Mutating a minibinder against an EthD domain-containing protein

The binder covered a largely hydrophobic patch of β-strands, an exposed strand edge and neighboring residues on an EthD domain-containing protein from Leotiomycetes. All structures and binding effects described here were computational predictions rather than measurements.

Target sequence: MAPPGLLWVNSKITSPQVSKDSFNKWYNQVHIPDIFASQGIESACRYKSTNPSADHPYLALYHIKDLDFLISAEFQAIPRTSTDYFPGPTHLCFDYAHFTSRIYEHIDTYEPDPVVSAAQRILISLL

Starting binder, 63 residues: MKYILLVYNKKTGKIELFYIKENSLKASYKIYKEFIEKYKDEDVSIMLLKNGDDDEIIFYEKF

Structure prediction before any mutation:
Amino acid sequence: MAPPGLLWVNSKITSPQVSKDSFNKWYNQVHIPDIFASQGIESACRYKSTNPSADHPYLALYHIKDLDFLISAEFQAIPRTSTDYFPGPTHLCFDYAHFTSRIYEHIDTYEPDPVVSAAQRILISLL
Amino acid sequence: MKYILLVYNKKTGKIELFYIKENSLKASYKIYKEFIEKYKDEDVSIMLLKNGDDDEIIFYEKF
């Protein structure tokens, strides 16, 4: 069994055909729910860089209880298209944004007063 | 960088990532304990994490 960890995904919009609002709406309302539907993640949060010059200003952070999920068929099957949010002919998010990811294995946590709820774990940090 | 610290501020919701230059777990735990002491009066959580060797699998499957 693989260890627990984090999937850390930075992104930037690479096409003027997709607005900030549309991209982040897709991320929040379509993509993250699709990732939850794969049943391999414990939580998802979205952040925006505080540095206005950041090259990939958007961050999606996922807690994974078993990192072998990231090489699974369930993870590979997560949809990457949306006809509502990405223009044709492919409707593919990769044609309109660039994503870089990192995988971190969990070693230890310091949290003297745990403040975690299911609703907070699935809430998306604002942009 | 093999080890990192992720600091989450519970009041602001802000996260910060700090790279640890040392490549041993023992040295990294020392720095982690120093961060715990530094932040002991702030409302934070701190995670000690190991950088994985294969952090780009997700993009390979899409291209």
């Amino acid at each position: 069994m693989a260890p627990p960890g984090l999937l850390w995904v930075n992104s930037k919009i690479t096409s003027p055909q997709v607005s900030k609002d549309s991209f982040n709406k897709w991320y929040n309302q379509v993509h993250i729910p699709d990732i939850f539907a794969s049943q391999g993640i414990e939580s998802a949060c979205r952040y925006k860089s505080t540095n206005p010059s950041a090259d990939h200003p958007y961050l999606a952070l996922y807690h994974i209880k078993d990192l072998d999920f990231l090489i699974s068929a369930e993870f590979q099957a997560i949809p990457r298209t949306s006809t509502d949010y990405f223009p044709g002919p492919t409707h593919l998010c990769f044609d309109y944004a660039h994503f870089t990811s990192r995988i971190y294995e969990h070693i230890d946590t310091y949290e003297p007063d745990p403040v975690v709820s299911a609703a907070q774990r699935i809430l998306i940090s604002l942009l | 960088m093999k080890y990192i610290l992720l600091v989450y501020n519970k009041k602001t919701g802000k996260i910060e990532l700090f790279y640890i230059k040392e490549n041993s777990l023992k040295a990294s735990y020392k720095i982690y304990k120093e961060f715990i002491e530094k932040y002991k009066d702030e409302d934070v959580s701190i995670m000690l994490l190991k950088n994985g060797d294969d952090d780009e699998i997700i993009f390979y499957e899409k291209f």

The binder's third strand paired with the target's edge strand, with backbone hydrogen bonds running from target Ile103 to Tyr110. Its first two strands covered target Trp8, Tyr47 and Tyr104, its helix lay over target Ile107, Asp108 and Tyr110, and its C-terminal loop reached target Phe94. Every mutation was made in the binder, and each design was compared with the parent sequence, meaning the best one up to that point.

Design 1. L6E, L17A and N51D changed one position in each binder strand. Leu6 and Leu17 had rested against target Trp8, and Leu17 and Asn51 against target Tyr104. For this variant, binding was expected to be much weaker than the parent's. No reliable complex was obtained. Adding carboxylates and shortening a leucine probably suited this aromatic surface poorly.

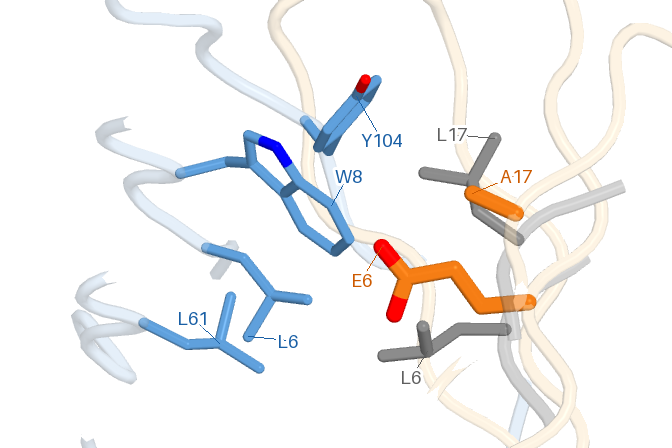
L17A and L6E, laid onto the parent's pose near target Leu6, Trp8, Leu61 and Tyr104, with old side chains gray, new ones orange and target residues blue. Dashes in these pictures mark polar contacts in a single prediction; the text follows the consensus of the predictions, so the two can differ.

Design 2. M47F and L49I altered the third strand, where both old residues touched target Leu6 and His106, and Leu49 also met target Tyr104. As modeled, the pair appeared to impair binding severely. The binder's placement became uncertain. Both replacements were hydrophobic, so shape may have mattered: a rigid ring and a β-branched side chain cannot fill the same space as methionine and leucine.

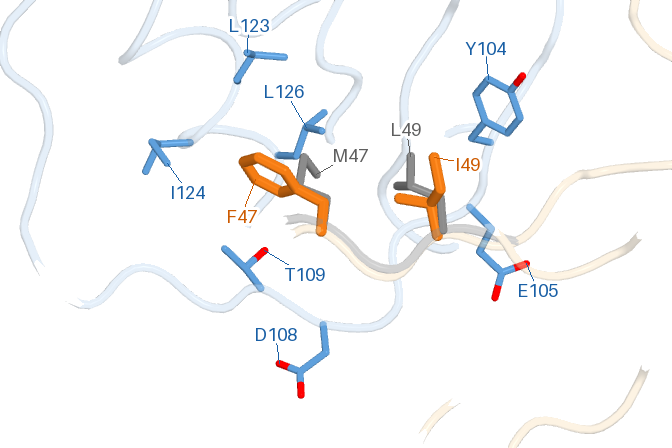
M47F and L49I, with target residues including Tyr104, Glu105, Asp108 and Thr109.

Design 3. Y3N, I15V and S45T replaced residues that lay against target Ile107 (Tyr3), Trp8 and Tyr47 (Ile15), and Glu111 (Ser45). Following these mutations, the binder was predicted to bind far more weakly. Asn3 and Thr45 only grazed the target, and Val15 kept Tyr47 but lost Trp8. The binder shifted, breaking its hydrogen bonds to target Asp108 from Tyr29 and to Ile103 from Gly52. Reduced hydrophobic cover was a plausible cause.

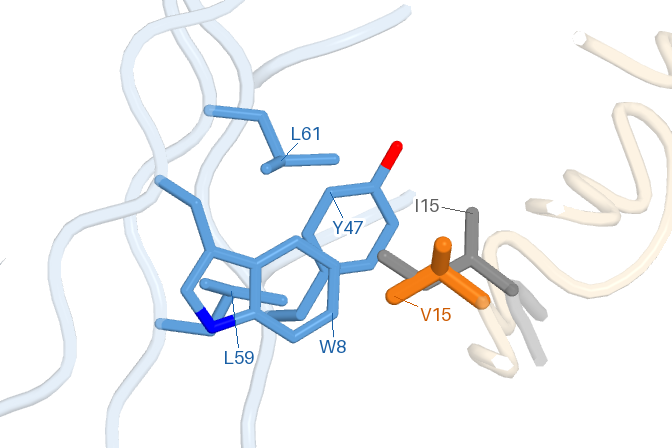
I15V beside target Trp8, Tyr47, Leu59 and Leu61.

Design 4. S45I and F59T changed third-strand Ser45, next to target Glu111, and loop residue Phe59, which contacted target Phe94, Phe99 and Ser101. Computed affinity turned out essentially unchanged, and the parent was kept. Ile45 still met Glu111, while Thr59 formed backbone hydrogen bonding with target Thr50 in a shifted pose. That may have offset lost packing, including that of binder Leu6 and Met47.

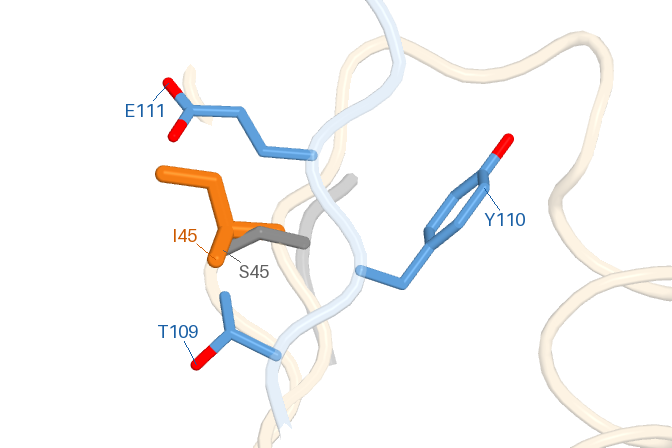
S45I beside target Thr109, Tyr110 and Glu111.

Design 5. L6M, G13W and K40V replaced Leu6, which sat against target Trp8, and two residues that only brushed the target, Gly13 at Tyr47 and Lys40 at Tyr110. The predicted effect on binding was strongly detrimental. Met6 moved to target Leu6 and Leu61, while Trp13 and Val40 stayed peripheral. Binder Leu17 lost target Tyr104, and Met47 lost target Leu6 and His106, suggesting that the central packing had been disturbed.

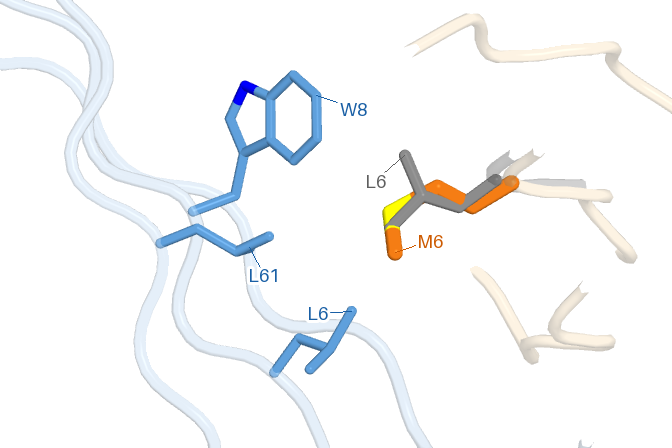
L6M beside target Leu6, Trp8 and Leu61.

Design 6. S45I returned, with N51D and D55E. Ser45 had touched target Glu111, Asn51 target Tyr104, and loop residue Asp55 target Arg102 and Ile103. For this combination, binding was expected to be weaker than the parent's. Asp51 gained a salt bridge to Arg102, but Glu55 made no lasting contact, the pose moved, and binder Leu6 left target Trp8. The new ion pair apparently did not make up for those losses.

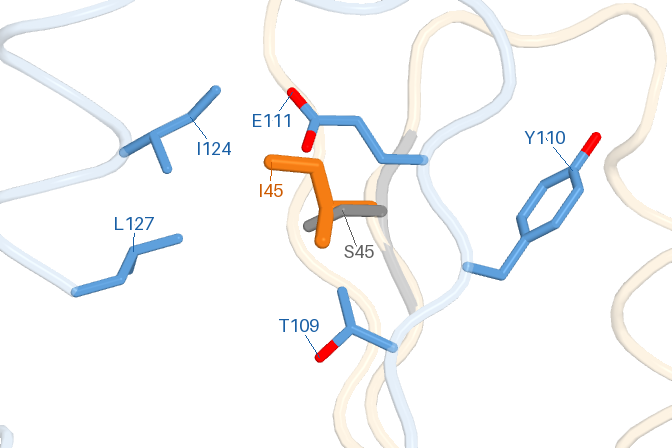
S45I with target Thr109, Tyr110, Glu111, Ile124 and Leu127.

Design 7. I15H and F63V replaced second-strand Ile15, which covered target Trp8 and Tyr47, and terminal Phe63, which met target Phe94. In the model, they appeared to impair binding greatly. His15 touched Tyr47 and target Leu61 but not Trp8, Val63 lost steady contact, and binder Leu17 left target Tyr104. As in design 3, giving up Ile15 coincided with lost packing around Trp8, though the terminal ring could also have mattered.

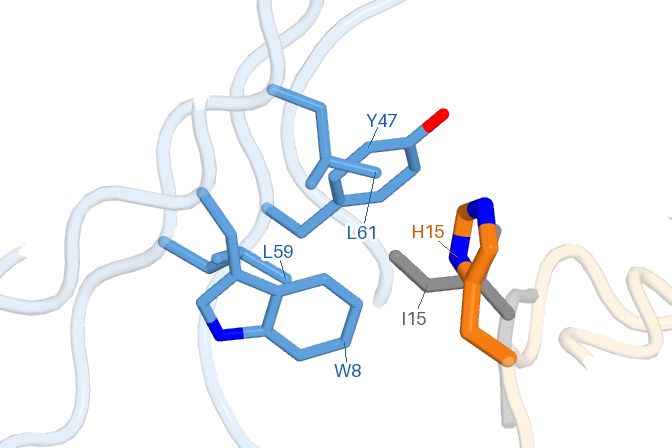
I15H beside target Trp8, Tyr47, Leu59 and Leu61.

Design 8. Y29D, L49K and D55E were combined. Helix residue Tyr29 had touched target Ile107 and hydrogen-bonded to Asp108, Leu49 had contacted target Leu6, Tyr104 and His106, and Asp55 had met target Arg102 and Ile103. Following these changes, the binder was predicted to bind much more weakly. It could not be placed reliably. A lysine in the hydrophobic center and an aspartate near Asp108 were both likely liabilities.

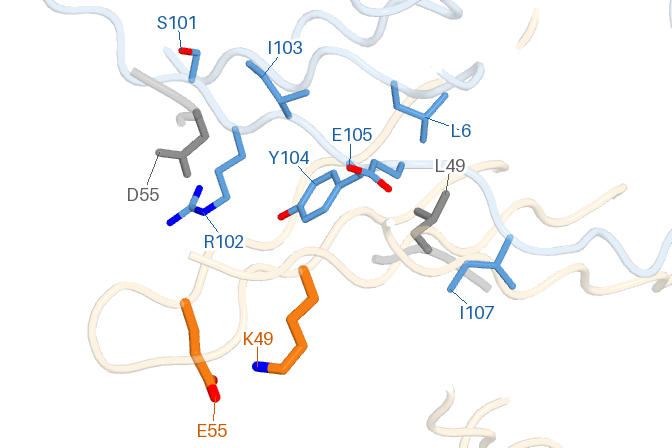
L49K and D55E, laid onto the parent's pose near target Leu6, Arg102, Ile103 and Tyr104.

Design 9. L6Q, L25I and S45L changed residues lying against target Trp8, Ile107 and Glu111, respectively. Predicted affinity turned out far lower. No dependable binding arrangement emerged. A polar amide beside Trp8 was a reasonable suspect, since glutamate and methionine at binder position 6 had also accompanied large losses, although never as lone mutations.

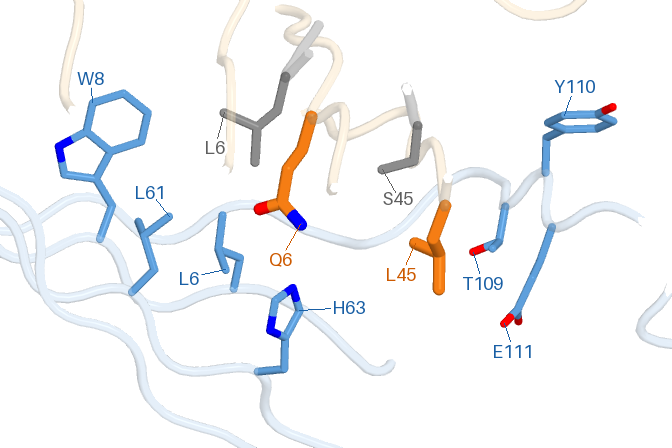
L6Q and S45L, with target residues including Leu6, Trp8, Tyr110 and Glu111.

Design 10. L48F, D53S and E56Y altered the third strand and the following loop. Leu48 had formed backbone hydrogen bonds with target Ile107 and Asp108 and leaned on Ile107. Asp53 had no stable contact, and Glu56 only skimmed target Ser101. The computed effect on binding was favorable, and this design became the parent sequence. Phe48 kept the backbone bonds and covered both Ile107 and Asp108, while Ser53 lightly touched target Glu105. Tyr56 settled against target Ala2, Leu67, Asp68 and Ile103. Added aromatic packing and the removal of acids from an already acidic neighborhood may have outweighed the contacts lost by binder Leu25 and Tyr29.

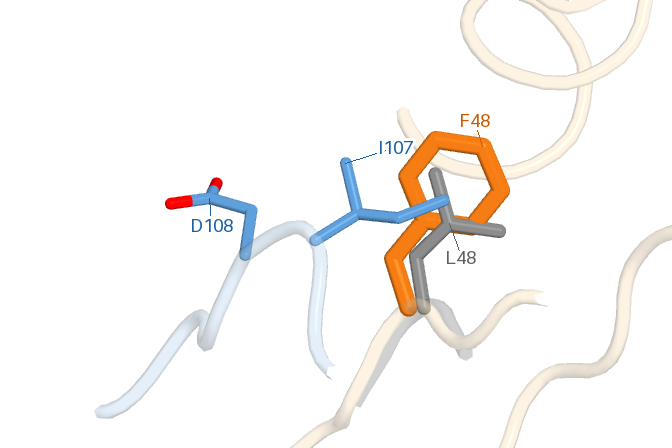
L48F beside target Ile107 and Asp108.

Design 11. I46V, K50A and N51P all fell in the third strand. Ile46 had paired with and leaned on target Tyr110, Lys50 had paired with target Glu105 and touched Ile107, and Asn51 had grazed target Ile103 and Tyr104. For this variant, binding was expected to be weaker than the new parent's. Val46 and Ala50 kept those contacts and Pro51 stayed marginal, but binder Ile15 lost target Trp8. The local contacts offered little explanation, though proline may have strained the strand.

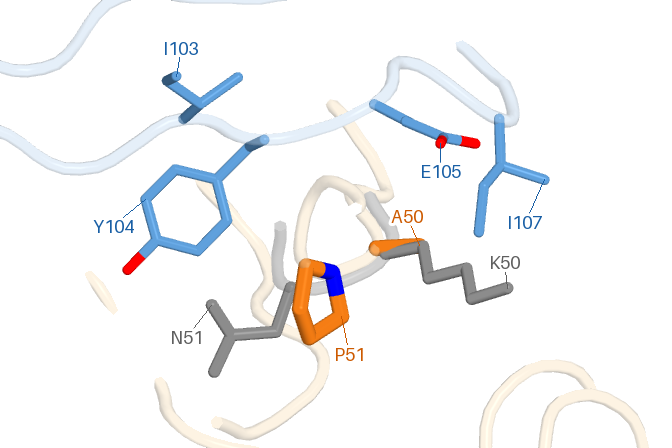
K50A and N51P beside target Ile103, Tyr104, Glu105 and Ile107.

Design 12. M47P and Y56E replaced Met47, which contacted target Leu6 and His106, and the recently added Tyr56, which lay against target Ala2, Leu67, Asp68 and Ile103. The modeled pair appeared to impair binding badly. The complex was left poorly defined. Proline lacks an amide hydrogen and probably distorted the pairing strand, while glutamate put a negative charge back near Asp68.

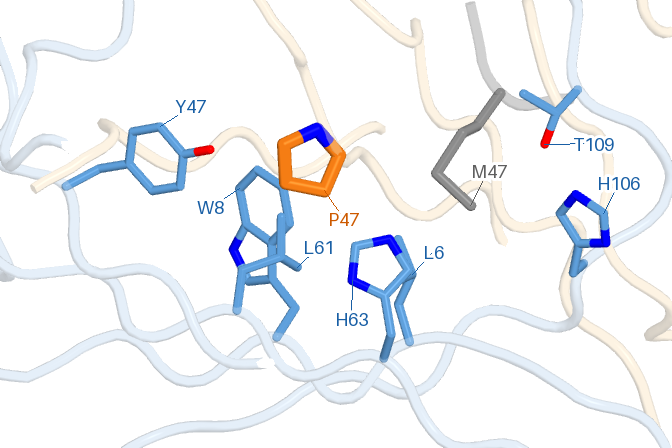
M47P, laid onto the parent's pose among target residues including Leu6, Trp8, His106 and Thr109.

Design 13. K10E, N51Q and I58P came together. Loop residue Lys10 had formed a salt bridge with target Glu111 and a hydrogen bond to the Asp113 backbone. Asn51 had brushed target Ile103 and Tyr104, and Ile58 had nestled against target Leu7, Phe75 and Ile103. Following these mutations, the binder was predicted to bind more weakly. In a shifted pose, Glu10 paired with target Arg121, Gln51 remained marginal and Pro58 lost steady contact. The substitute salt bridge seemingly could not replace both Lys10's interactions and Ile58's packing.

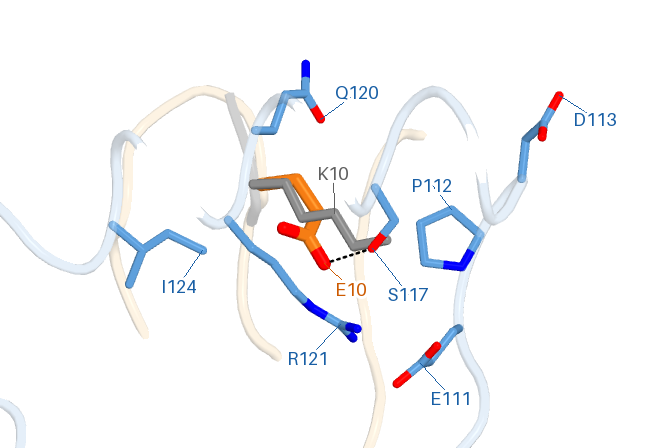
K10E among target residues including Glu111, Asp113 and Arg121.

Design 14. L17I and M47T replaced Leu17, against target Trp8, and Met47, against target Leu6 and His106. Computed affinity turned out lower. Ile17 still reached Trp8, and Thr47 hydrogen-bonded to target Thr109 in place of methionine's packing. Binder Leu6 and Ile15 both left Trp8, and Lys10 lost its bond to target Asp113. Together with the phenylalanine and proline variants, this suggested that position 47 suited a long, flexible, nonpolar side chain.

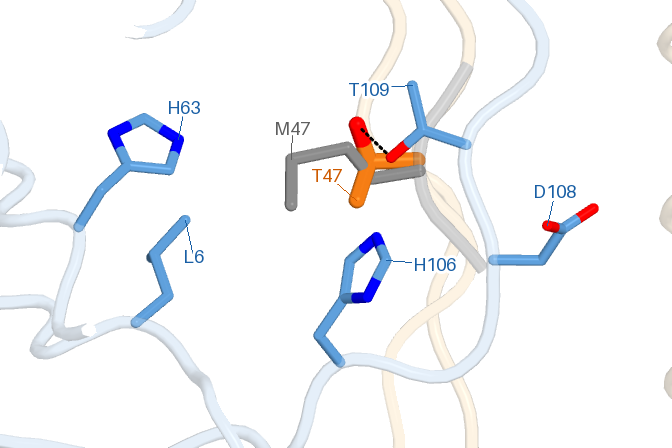
M47T with target Leu6, His63, His106, Asp108 and Thr109.

Design 15. K50L and E61S changed Lys50, which paired with target Glu105 through the backbone and touched Ile107, and loop residue Glu61, which had no persistent contact. The predicted effect on binding was neutral, so the parent stayed. Leu50 kept the backbone bond and lay against both residues, while Ser61 grazed target Gln76 and Phe94. Binder Asp55 came close to the like-charged Glu105. A positive charge at position 50 therefore seemed dispensable.

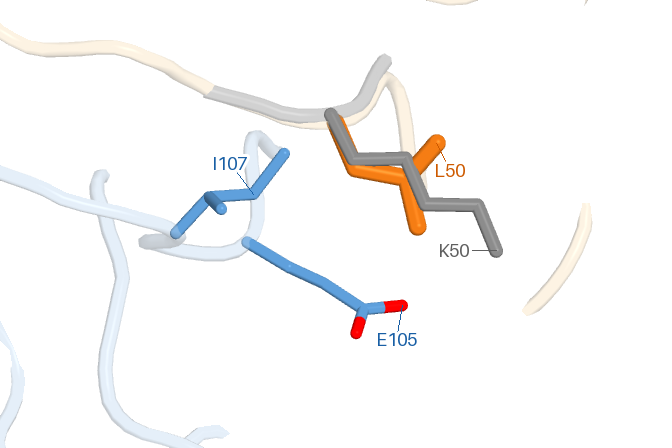
K50L beside target Glu105 and Ile107.

Design 16. L17D, Y29T and L49A replaced Leu17, on target Trp8, Tyr29, by now only brushing target Asp108, and Leu49, on target Leu6, Tyr104 and His106. For this variant, binding was expected to be far weaker than the parent's. Asp17 and Thr29 made no lasting contact, and Ala49 hardly reached the edge strand's residues. The binder shifted, and new contacts such as Ile4 with target Trp8 did not compensate. Losing both leucines probably hollowed out the hydrophobic center.

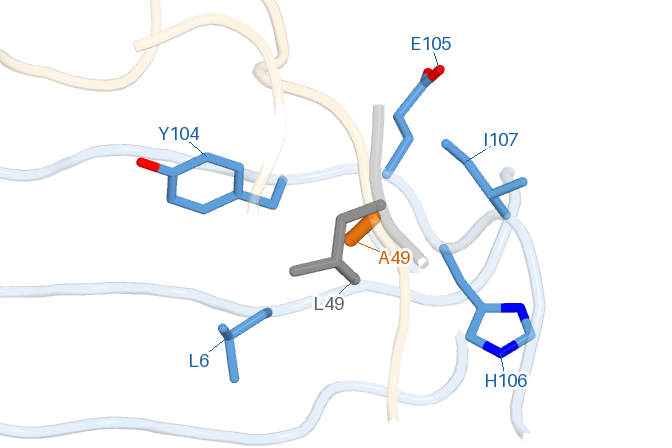
L49A with target Leu6, Tyr104, Glu105, His106 and Ile107.

Design 17. N51I and F63I changed two lightly engaged residues, Asn51 near target Ile103 and Tyr104, and Phe63 near target Phe94. In the model, they appeared to impair binding sharply. Ile63 lost touch with the target, yet Ile51 rested against Tyr104, and binder Lys50 and Ile57 gained contacts with target Glu105 and Ser101. These contacts did not explain so large a drop.

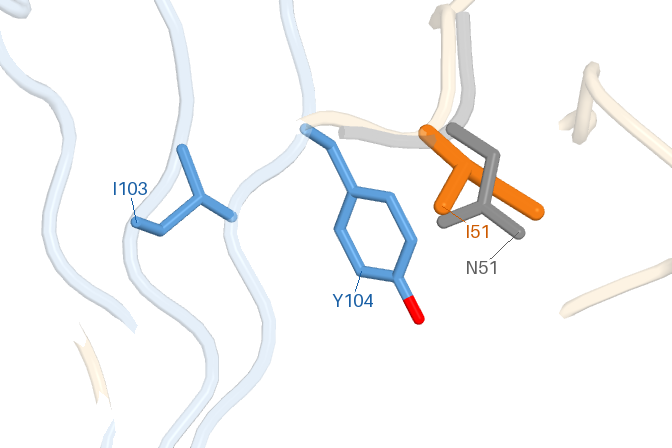
N51I beside target Ile103 and Tyr104.

Design 18. G13F and G52K replaced second-strand Gly13, which skimmed target Tyr47 and Ile124, and loop residue Gly52, which made a backbone hydrogen bond with target Ile103. Following these mutations, the binder was predicted to bind more strongly, and this design became the parent sequence. Lys52 kept the backbone bond, lay along Ile103 and target Glu105, and formed a salt bridge with Glu105. Phe13 only grazed Tyr47 and target Arg121. Binder Phe59 gained contact with target Gln76, and Tyr60 packed against and hydrogen-bonded to target His31. Lysine's fit to the acidic edge was the more visible explanation, but neither mutation was tested alone.

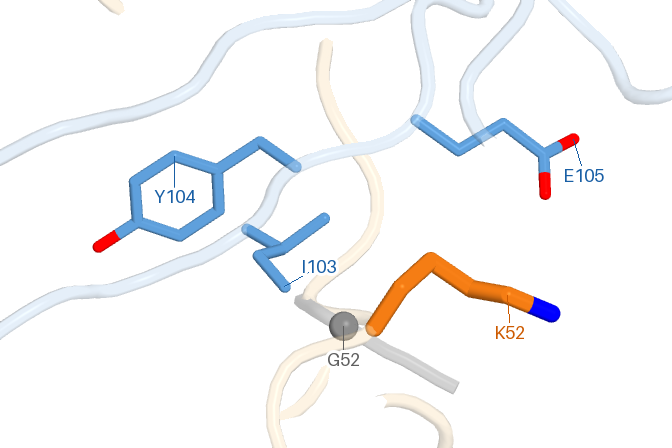
G52K beside target Ile103, Tyr104 and Glu105.

Design 19. I4P and K50H replaced first-strand Ile4, which touched target Tyr104, and Lys50, which paired with target Glu105 and touched Ile107. Predicted affinity turned out much lower. The binder moved, leaving Pro4 grazing Ile107 and His50 against target Trp8, without the Glu105 pairing. Binder Leu6 lost Trp8, and Lys10 and Ser45 lost their packing against target Glu111. Since alanine and leucine at position 50 had preserved the pairing, proline in the first strand was the likelier disruption.

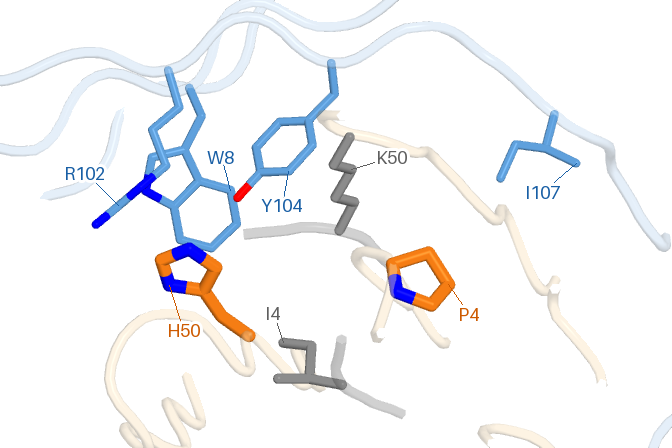
K50H and I4P, with the old binder laid onto the new pose near target Trp8, Arg102, Tyr104 and Ile107.

Design 18 was the best overall, carrying G13F, L48F, G52K, D53S and E56Y. It was predicted to bind better than the starting binder, and its interface was modeled with confidence.

Final binder: MKYILLVYNKKTFKIELFYIKENSLKASYKIYKEFIEKYKDEDVSIMFLKNKSDDYIIFYEKF

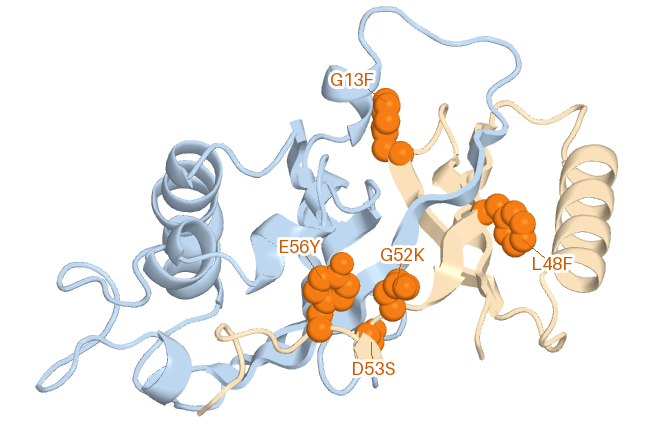
The whole final complex, with the target pale blue, the binder pale orange and the side chains that differ from the start as orange spheres.

Mutations were always tested in groups, so preferences at single positions remained inferences. The predictions favored an intact third strand, with binder positions 46, 48 and 50 and the following loop hydrogen-bonded to the target backbone from Ile103 to Tyr110. Beside it, they favored the original nonpolar side chains: binder Ile4, Leu6, Ile15, Leu17, Met47 and Leu49 over target Leu6, Trp8, Tyr47, Tyr104 and His106.

Around that center, they favored aromatics at binder position 48, over target Ile107, and position 56, against target Leu67 and Ile103, along with lysines at 10 and 52 facing target Glu111 and Glu105. In the final model, binder Tyr32 also bonded to target Asp108 and Tyr110, Ile58 and Tyr60 covered target Phe75, and Glu61 bonded to target Thr100 and Ser101. Binder positions 45, 50, 59 and 61 each tolerated a substitution in one design.

The predictions disfavored charged, polar, smaller or reshaped side chains in the hydrophobic center, prolines in the strands, and new salt bridges gained at the expense of packing. Every design that replaced binder Asn51 or Phe63 was also predicted to bind more weakly, for reasons the contacts left unclear.